The target is a lipocalin-like domain-containing protein from Dyadobacter.

Target sequence: MLFKKTVIYILICLATGLTFACDRAAGTPQEAAEMLTASSRWKIEEIAVNDAVTFKDGKMTQQFGGVDFQRYMETVEIKKDGVFSGVFNGESTPFLLKWQITDKNITIGAAEGGSKGEWTVRPDDVRQDSFVMKTRSTAYDYPRMTTIALKFKAER

Starting nanobody, numbered sequentially along the chain: EVQLVESGGGLVQTGGSLRLSCTASGSKFRLRIFGWYRQVPGTQYELVAGINSLGITKYEDSVKGRFTISRDNAKNTLYLQMNSLKPEDTGMYYCAGFLFPAPYLSWGQGTQVTVSS

Here is the predicted structure of the unmutated complex.
Amino acid sequence: MLFKKTVIYILICLATGLTFACDRAAGTPQEAAEMLTASSRWKIEEIAVNDAVTFKDGKMTQQFGGVDFQRYMETVEIKKDGVFSGVFNGESTPFLLKWQITDKNITIGAAEGGSKGEWTVRPDDVRQDSFVMKTRSTAYDYPRMTTIALKFKAER
Amino acid sequence: EVQLVESGGGLVQTGGSLRLSCTASGSKFRLRIFGWYRQVPGTQYELVAGINSLGITKYEDSVKGRFTISRDNAKNTLYLQMNSLKPEDTGMYYCAGFLFPAPYLSWGQGTQVTVSS
């Protein structure tokens, strides 16, 4: 019974043409955290604002309001000690946030001293080589709400 | 993180001018996006003028041509030059800003502008 499921799983991976590992999302916030902290660095691939791609692979595709995507957080590290460390393109000093596991997801917010806003990472948005973090905030077009999604790829 | 302190408010007659200043303490001022907001008590905050890290500006329609937002990255200071002031410009004026991707605004304490008839 167990070996039949394993054989079916192997055949599905081969039939889809995936020659490496099957790409699966994390099932829990704990598994998501393990996957996020396993890579040493994550590189920005895509930014979407209100579900429209405005930045991809270092190239702006559309301008959104006053947000400056020419100056973006190019790389991030998610450290096991609860630190989210990001570096802007062309800078060397990191921007630090804190991350934590909740019942349903991972949250990323201001380091110490309390923040009103946060980013969310859902387990099903975390894969071995990619993840997405999302926020809803009035900060970017006050008083209007903006949804932002940042997609990262693992840097090998 | 950034701390913002406004100054330059006061009482002025219709047709007068004021210059508001906002001094920022903290890192990465040149990368931040700022705005001036105003509030009449009991109302919502209204964006008056905004400026991004590239110096591109935007204005609320009722202040276009009368107000000018600017920034001095060397002094970590944001300005609002207010000319041809009207009684309708009376309110508490706040500077606020953010550093993408942080999903929150940092707000100053506000400075009162009162325009008399």
């Amino acid at each position: 019974m167990l070996f039949k499921k394993t054989v079916i799983y192997i055949l599905i991976c081969l039939a889809t043409g995936l020659t490496f590992a099957c790409d699966r999302a994390a099932g829990t916030p704990q598994e998501a955290a393990e996957m996020l902290t396993a890579s040493s660095r994550w590189k920005i691939e895509e930014i979407a604002v209100n579900d429209a791609v405005t930045f991809k692979d270092g190239k702006m595709t559309q301008q959104f309001g006053g947000v400056d995507f020419q100056r973006y957080m190019e790389t991030v590290e998610i450290k096991k000690d609860g630190v989210f460390s990001g570096v802007f393109n062309g800078e060397s000093t990191p921007f630090l946030l804190k991350w934590q596991i909740t019942d349903k997801n991972i949250t990323i917010g201001a380091a110490e001293g309390g923040s009103k806003g946060e980013w969310t990472v859902r387990p099903d948005d975390v894969r071995q080589d990619s993840f997405v973090m999302k926020t809803r905030s009035t900060a970017y077009d006050y008083p209007r709400m903006t949804t932002i999604a940042l997609k990262f790829k693992a840097e090998r | 993180e950034v701390q913002l302190v406004e100054s330059g408010g006061g009482l002025v007659q219709t047709g007068g001018s004021l210059r508001l200043s906002c001094t920022a303490s903290g890192s990465k001022f040149r990368l931040r996006i700022f705005g001036w907001y105003r509030q009449v008590p009991g109302t919502q905050y209204e964006l008056v003028a905004g400026i991004n890290s590239l110096g591109i500006t935007k204005y609320e329609d009722s202040v276009k041509g009368r107000f000018t937002i600017s920034r001095d990255n060397a002094k970590n200071t944001l300005y609002l030059q207010m000319n041809s002031l009207k009684p309708e410009d009376t309110g508490m004026y706040y500077c606020a800003g953010f550093l993408f991707p942080a999903p929150y605004l940092s707000w100053g304490q506000g400075t009162q502008v009162t325009v008399s008839s």

All structures and outcomes here are predictions, with no measurements behind them.

## Trial 1: F98R

The binder's F98, in CDR3, rests against target A139 and Y140. With arginine there, the design ranks worse, and the starting sequence remains the parent. R98 keeps those neighbors and hydrogen-bonds to the target backbone at G66, A139 and Y140, but binder I33 and L54 lose touch with target V67 and D68. The new bonds may not repay the disturbed packing.

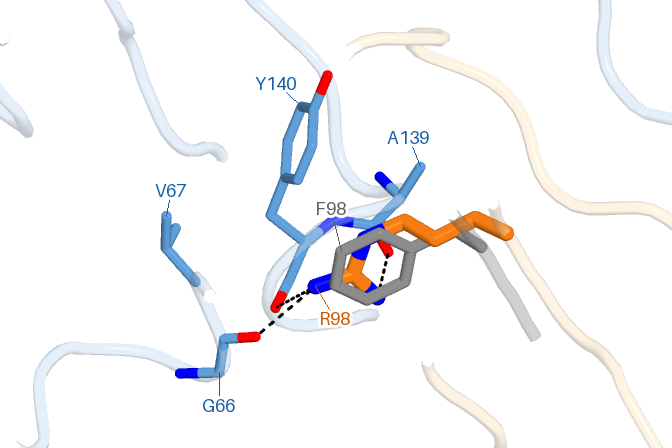
F98R beside target G66, V67, A139 and Y140, with the old side chain gray, the new one orange and target residues blue. Here and below, any dashes link polar atoms that lie close in one sampled model; only those that persist from model to model count as bonds in the text.

## Trial 2: K28L

In CDR1, leucine replaces K28, which only grazes target T93. The mutation is expected to help, and this design becomes the parent. L28 brushes target T93 and F95, while binder P101 and Y104 pick up target L150 and L97, and binder L54 leaves target D68. A nonpolar side chain may suit the edge of F95, though such light contact is a thin explanation.

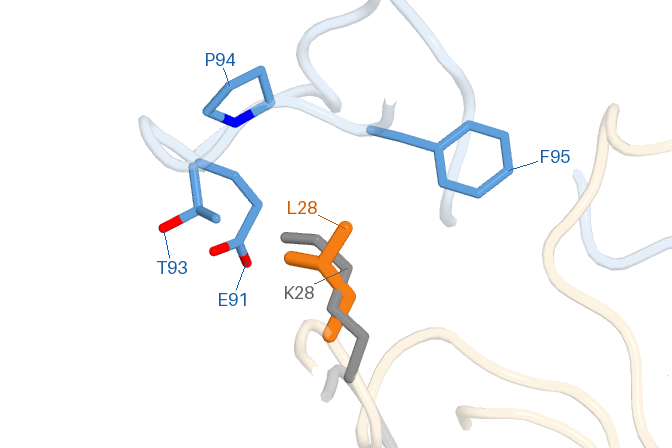
K28L with target E91, T93, P94 and F95.

## Trial 3: L99S

L99 of CDR3, lying against target F88 and F95, becomes serine. The variant ranks far worse than the parent and cannot be placed reliably on the target. A small hydroxyl side chain probably cannot cover these aromatic rings as leucine does.

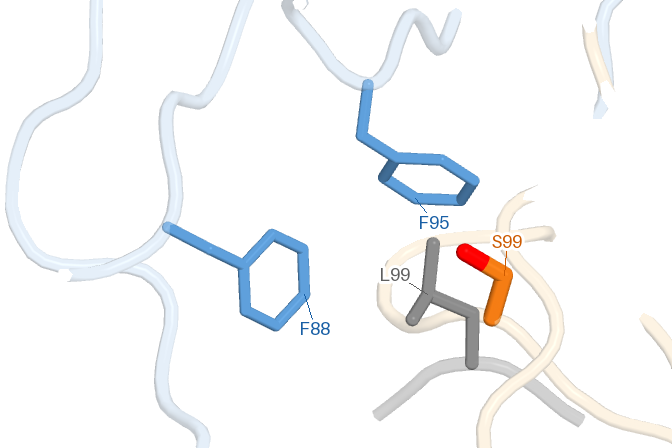
L99S laid onto the parent's pose, with target F88 and F95.

## Trial 4: K58D and F100M

K58D reverses a CDR2 charge at the fringe of target D141, and F100M replaces a CDR3 ring seated among target I47, V67, F69, Y140 and I148. Together they are computed to be very unfavorable, leaving no trustworthy binding mode. Aspartate might repel D141, and flexible methionine might fill the pocket poorly, but their effects cannot be separated.

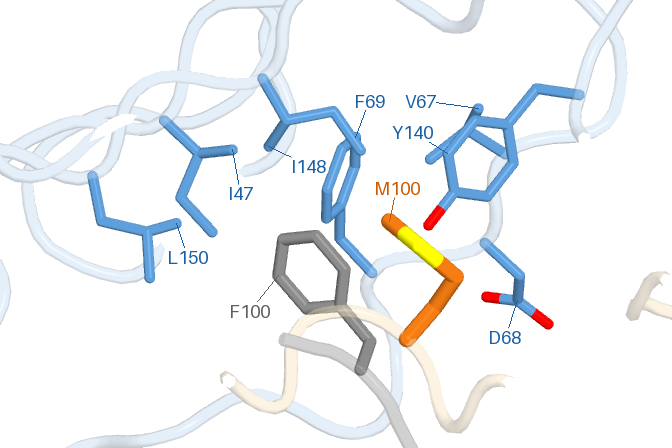
F100M among target residues including I47, V67, F69, Y140 and I148.

## Trial 5: L99Y and Y104W

Both mutations enlarge CDR3 side chains: L99 touches target F88 and F95, and Y104 touches target L97, A110 and K116. The pair is expected to hurt greatly. Y99 retains only F95, and W104 lies along target G109, A110 and G117. Binder F100 also loses target I47, and binder P101 its backbone hydrogen bond to target Y140. Extra bulk at either position may unseat the loop.

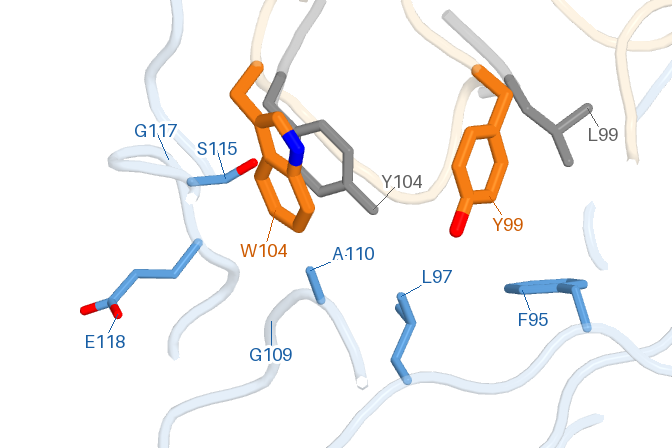
L99Y and Y104W near target F95, L97, G109, A110 and G117.

## Trial 6: F98H

Histidine takes the place of binder F98, against target A139 and Y140. This design ranks far worse. H98 keeps both contacts, and the only loss is between binder Y104 and target L97, so the contacts do not explain the size of the drop.

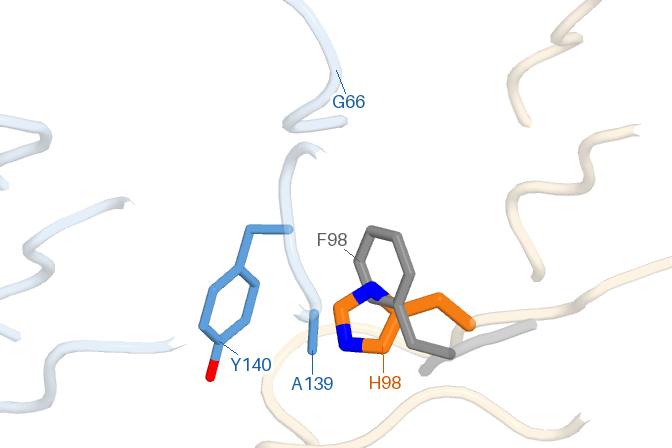
F98H with target G66, A139 and Y140.

## Trial 7: F100Y

This mutation adds a hydroxyl to binder F100, in the pocket of target I47, V67, F69, Y140 and I148. It is computed to be unfavorable. Y100 hydrogen-bonds to the backbone of target M73 and trades I47, V67 and I148 for target Y72, F88 and L150, while binder P101 loses its packing against target W119 and L150. Satisfying the hydroxyl seems to draw the ring out of its hydrophobic seat.

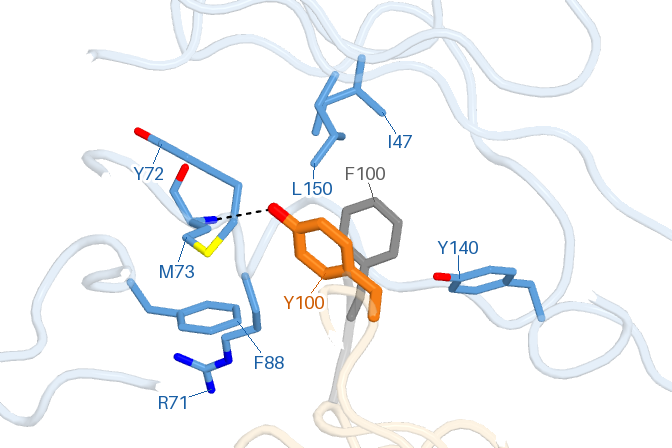
F100Y among target I47, Y72, M73, F88, Y140 and L150.

## Trial 8: P101N

P101 of CDR3 nestles among target M73, F88, W119 and L150, with a backbone hydrogen bond to target Y140. Changing it to asparagine is expected to hurt badly, and the binder's placement becomes uncertain. An amide would likely give up water here with few polar partners in return.

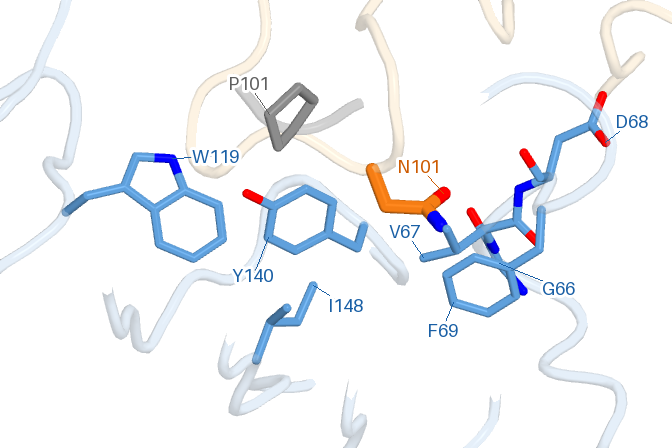
P101N laid onto the parent's pose, near target V67, F69, W119, Y140 and I148.

## Trial 9: L99S and F100L

Adjacent CDR3 residues shrink together: L99, against target F88 and F95, and F100, in the pocket around target V67 and F69. The result ranks far worse, with no dependable arrangement of the complex. L99S alone is enough for a large drop, so we learn little about leucine at 100.

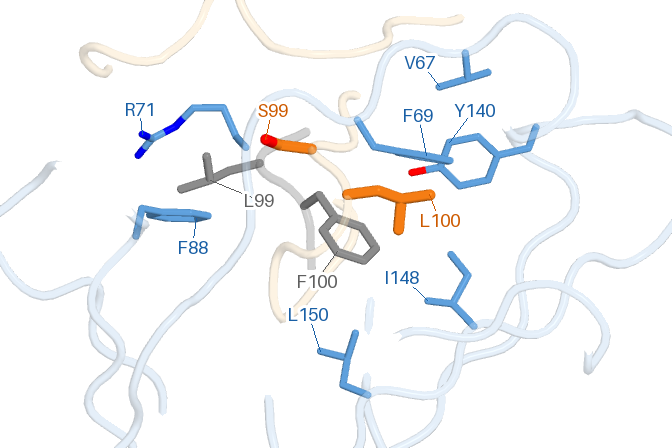
L99S and F100L near target V67, F69, F88, Y140 and I148.

## Trial 10: P103W

Tryptophan replaces P103 of CDR3, which lies against target G117, E118, W119 and T135 and hydrogen-bonds through its backbone to target S137. The mutation is computed to be strongly unfavorable, and no clear docking emerges. The indole may be too large, or the loop may need proline's constrained backbone.

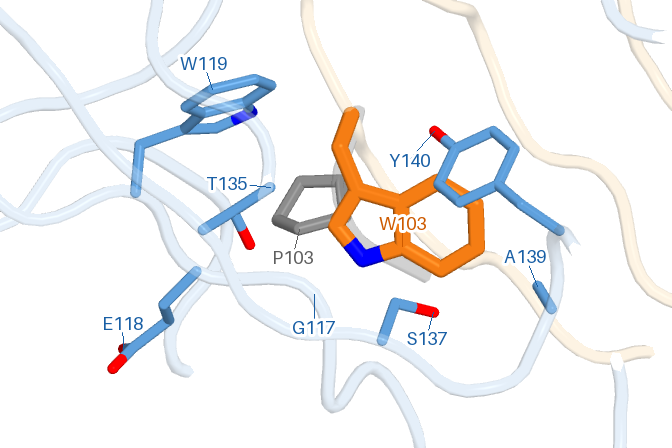
P103W beside target G117, E118, W119, T135 and S137.

## Trial 11: P103E

The same binder proline, next to target W119 and T135, now becomes glutamate. This ranks far worse too, again without a reliable placement. Repulsion from target E118 could contribute, but similar results from such different side chains suggest that proline's compact, rigid ring is what matters.

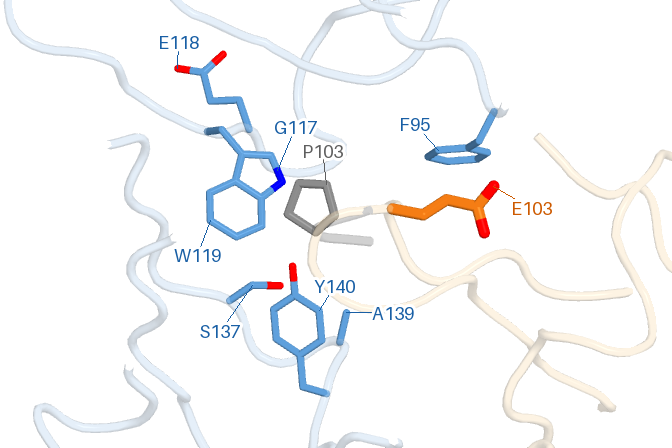
P103E laid onto the parent's pose, near target G117, E118, W119 and S137.

## Trial 12: R30N

R30 of CDR1 forms a salt bridge with target E91 while sitting near the positive charge of target R71. Asparagine here is expected to hurt considerably. N30 finds no lasting partner on the target, so losing the salt bridge apparently outweighs any relief from repulsion.

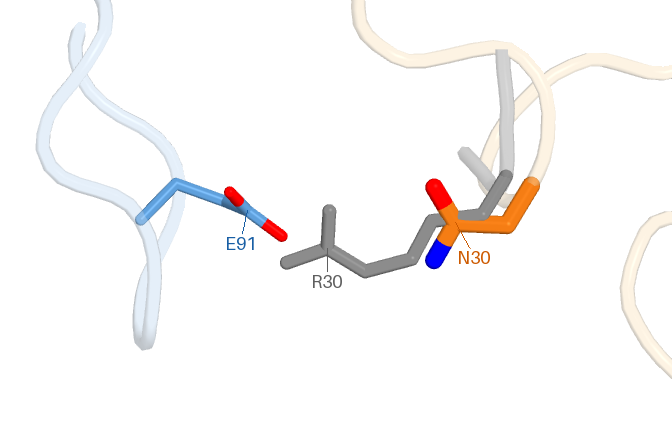
R30N with target E91.

## Trial 13: P101I

Isoleucine replaces binder P101 among target M73, F88, W119 and L150. The design ranks better and becomes the parent, carrying K28L with it. I101 gives up L150 but adds target F95 and L97, and its backbone bonds to W119. The backbone bonds from binder residues 101 and 102 to target Y140 disappear, while binder F100 forms one. A branched hydrocarbon probably fills this greasy cavity more fully than proline, without asparagine's polarity.

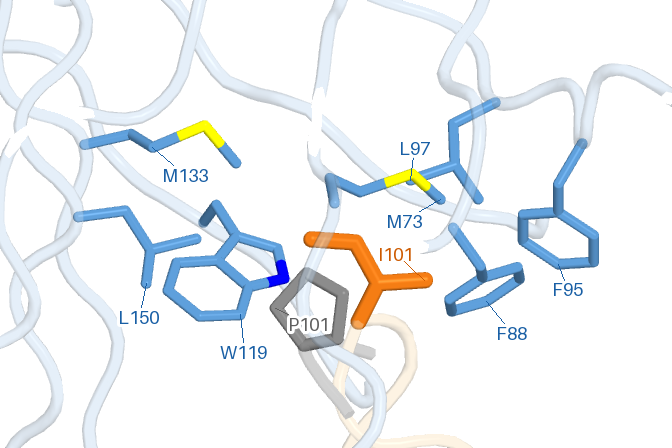
P101I among target M73, F88, F95, L97 and W119.

## Trial 14: A102E

A102 of CDR3, which has no persistent contact with the target in this parent, becomes glutamate. The mutation is computed to be roughly neutral and is not kept. E102 only skims target L97 and Y140. Gains elsewhere, such as binder I33 against target V67, may offset losses such as binder L99 against target F95.

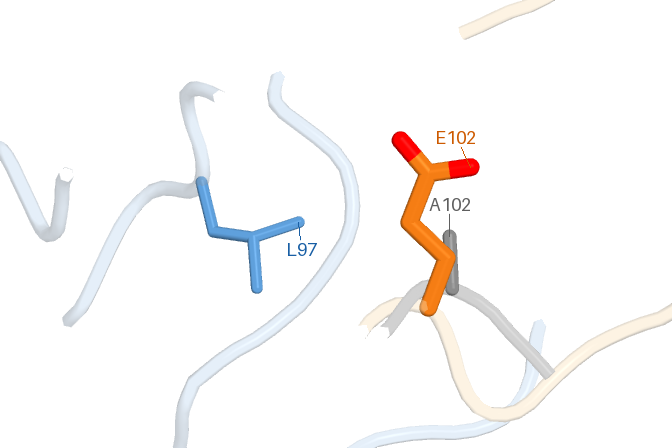
A102E with target L97.

## Trial 15: R32Y

Tyrosine replaces R32, a CDR1 residue that does not consistently touch the target. The ranking is about the same, and the parent stays. Y32 likewise finds no stable partner, which probably accounts for the indifference.

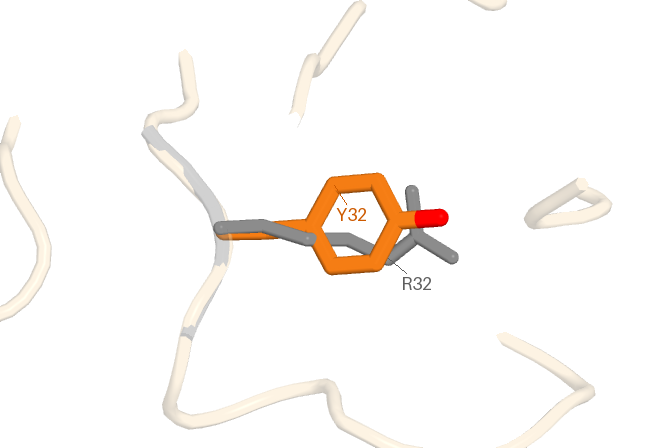
R32Y, with no target residue near enough to draw.

## Trial 16: S53W

S53 of CDR2 sits against target R71. With tryptophan in its place, the design ranks far worse. W53 makes only glancing contact with target D68 and F69, and binder L28 and L31 come away from target F95 and R71. The large ring may wedge CDR1 off the surface.

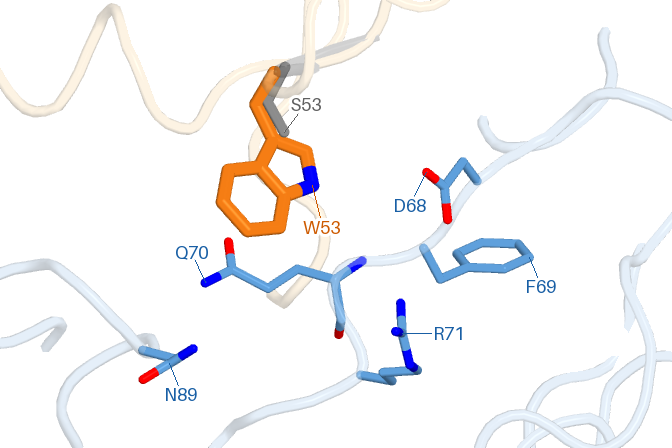
S53W beside target D68, F69, Q70, R71 and N89.

## Trial 17: L105V

L105 of CDR3, touching target A139, is shortened to valine. This is computed to be highly unfavorable. V105 still reaches A139; binder A102 and Y104 gain target F95 and A110, while binder P103 loses its packing against target S137. Branching next to the backbone might strain the loop, but the contacts offer no clear cause.

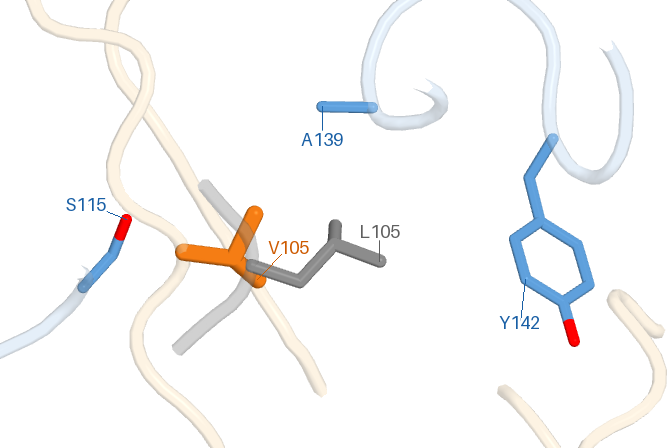
L105V with target S115, A139 and Y142.

## Trial 18: F98H and A102E

Two earlier CDR3 mutations return together, at F98, which lies against target A139 and Y140, and at A102, which lacks a regular partner. The combination ranks better than the parent, and both are kept. H98 preserves the packing and hydrogen-bonds to the backbone of A139, while E102 just brushes target L97 and Y140. Binder F100 exchanges target Y72 for M73, binder I101 gains target F84, and binder L99 loses target F95.

Neither mutation can take the credit alone. A102E is neutral in this parent, and F98H ranks far worse in one that still has P101. The histidine may therefore depend on E102, on I101 or on both to settle favorably.

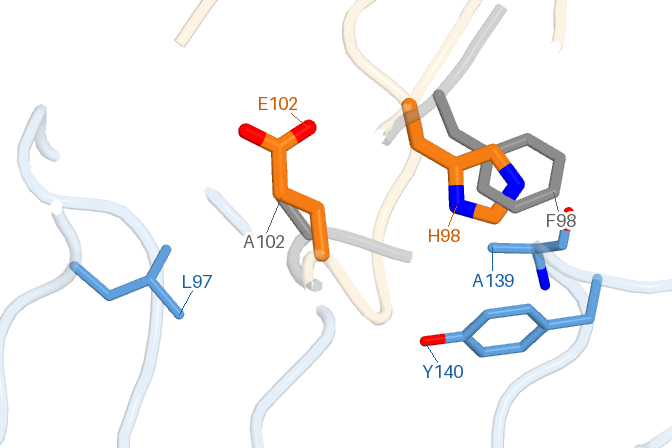
F98H and A102E with target L97, A139 and Y140.

## The final design

The best design carries K28L, F98H, P101I and A102E. It ranks far better than the start, and its interface is predicted with confidence.

Final sequence: EVQLVESGGGLVQTGGSLRLSCTASGSLFRLRIFGWYRQVPGTQYELVAGINSLGITKYEDSVKGRFTISRDNAKNTLYLQMNSLKPEDTGMYYCAGHLFIEPYLSWGQGTQVTVSS

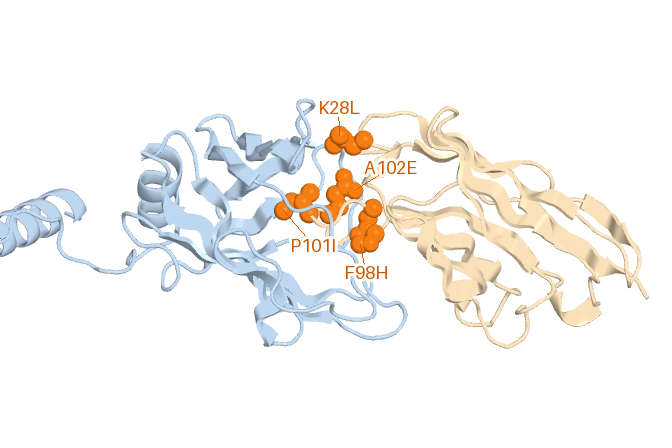
The whole final complex, with the target pale blue, the binder pale orange and the side chains that differ from the start as orange spheres.

## What this target wants

The predictions favor a hydrophobic CDR3 core fitted closely to the target's nonpolar pocket. That means leucine at binder position 99 against target F88, phenylalanine at 100 among target I47, V67, F69 and I148, and isoleucine at 101 reaching target F84, F95 and W119. Proline is preferred at 103 and leucine at 105. At 98, a ring against target A139 and Y140 does well, though histidine is favored only alongside binder I101 and E102 among the designs tried.

Around that core, the predictions favor arginine at binder position 30 to pair with target E91, leucine over lysine at 28, and a small residue at 53, while 32 accepts arginine or tyrosine. They argue against polar groups at 99 through 101, much added bulk at 53 and replacing the proline at 103. Even conservative changes in CDR3 can be costly, and a mutation's computed effect can reverse when its neighbors change.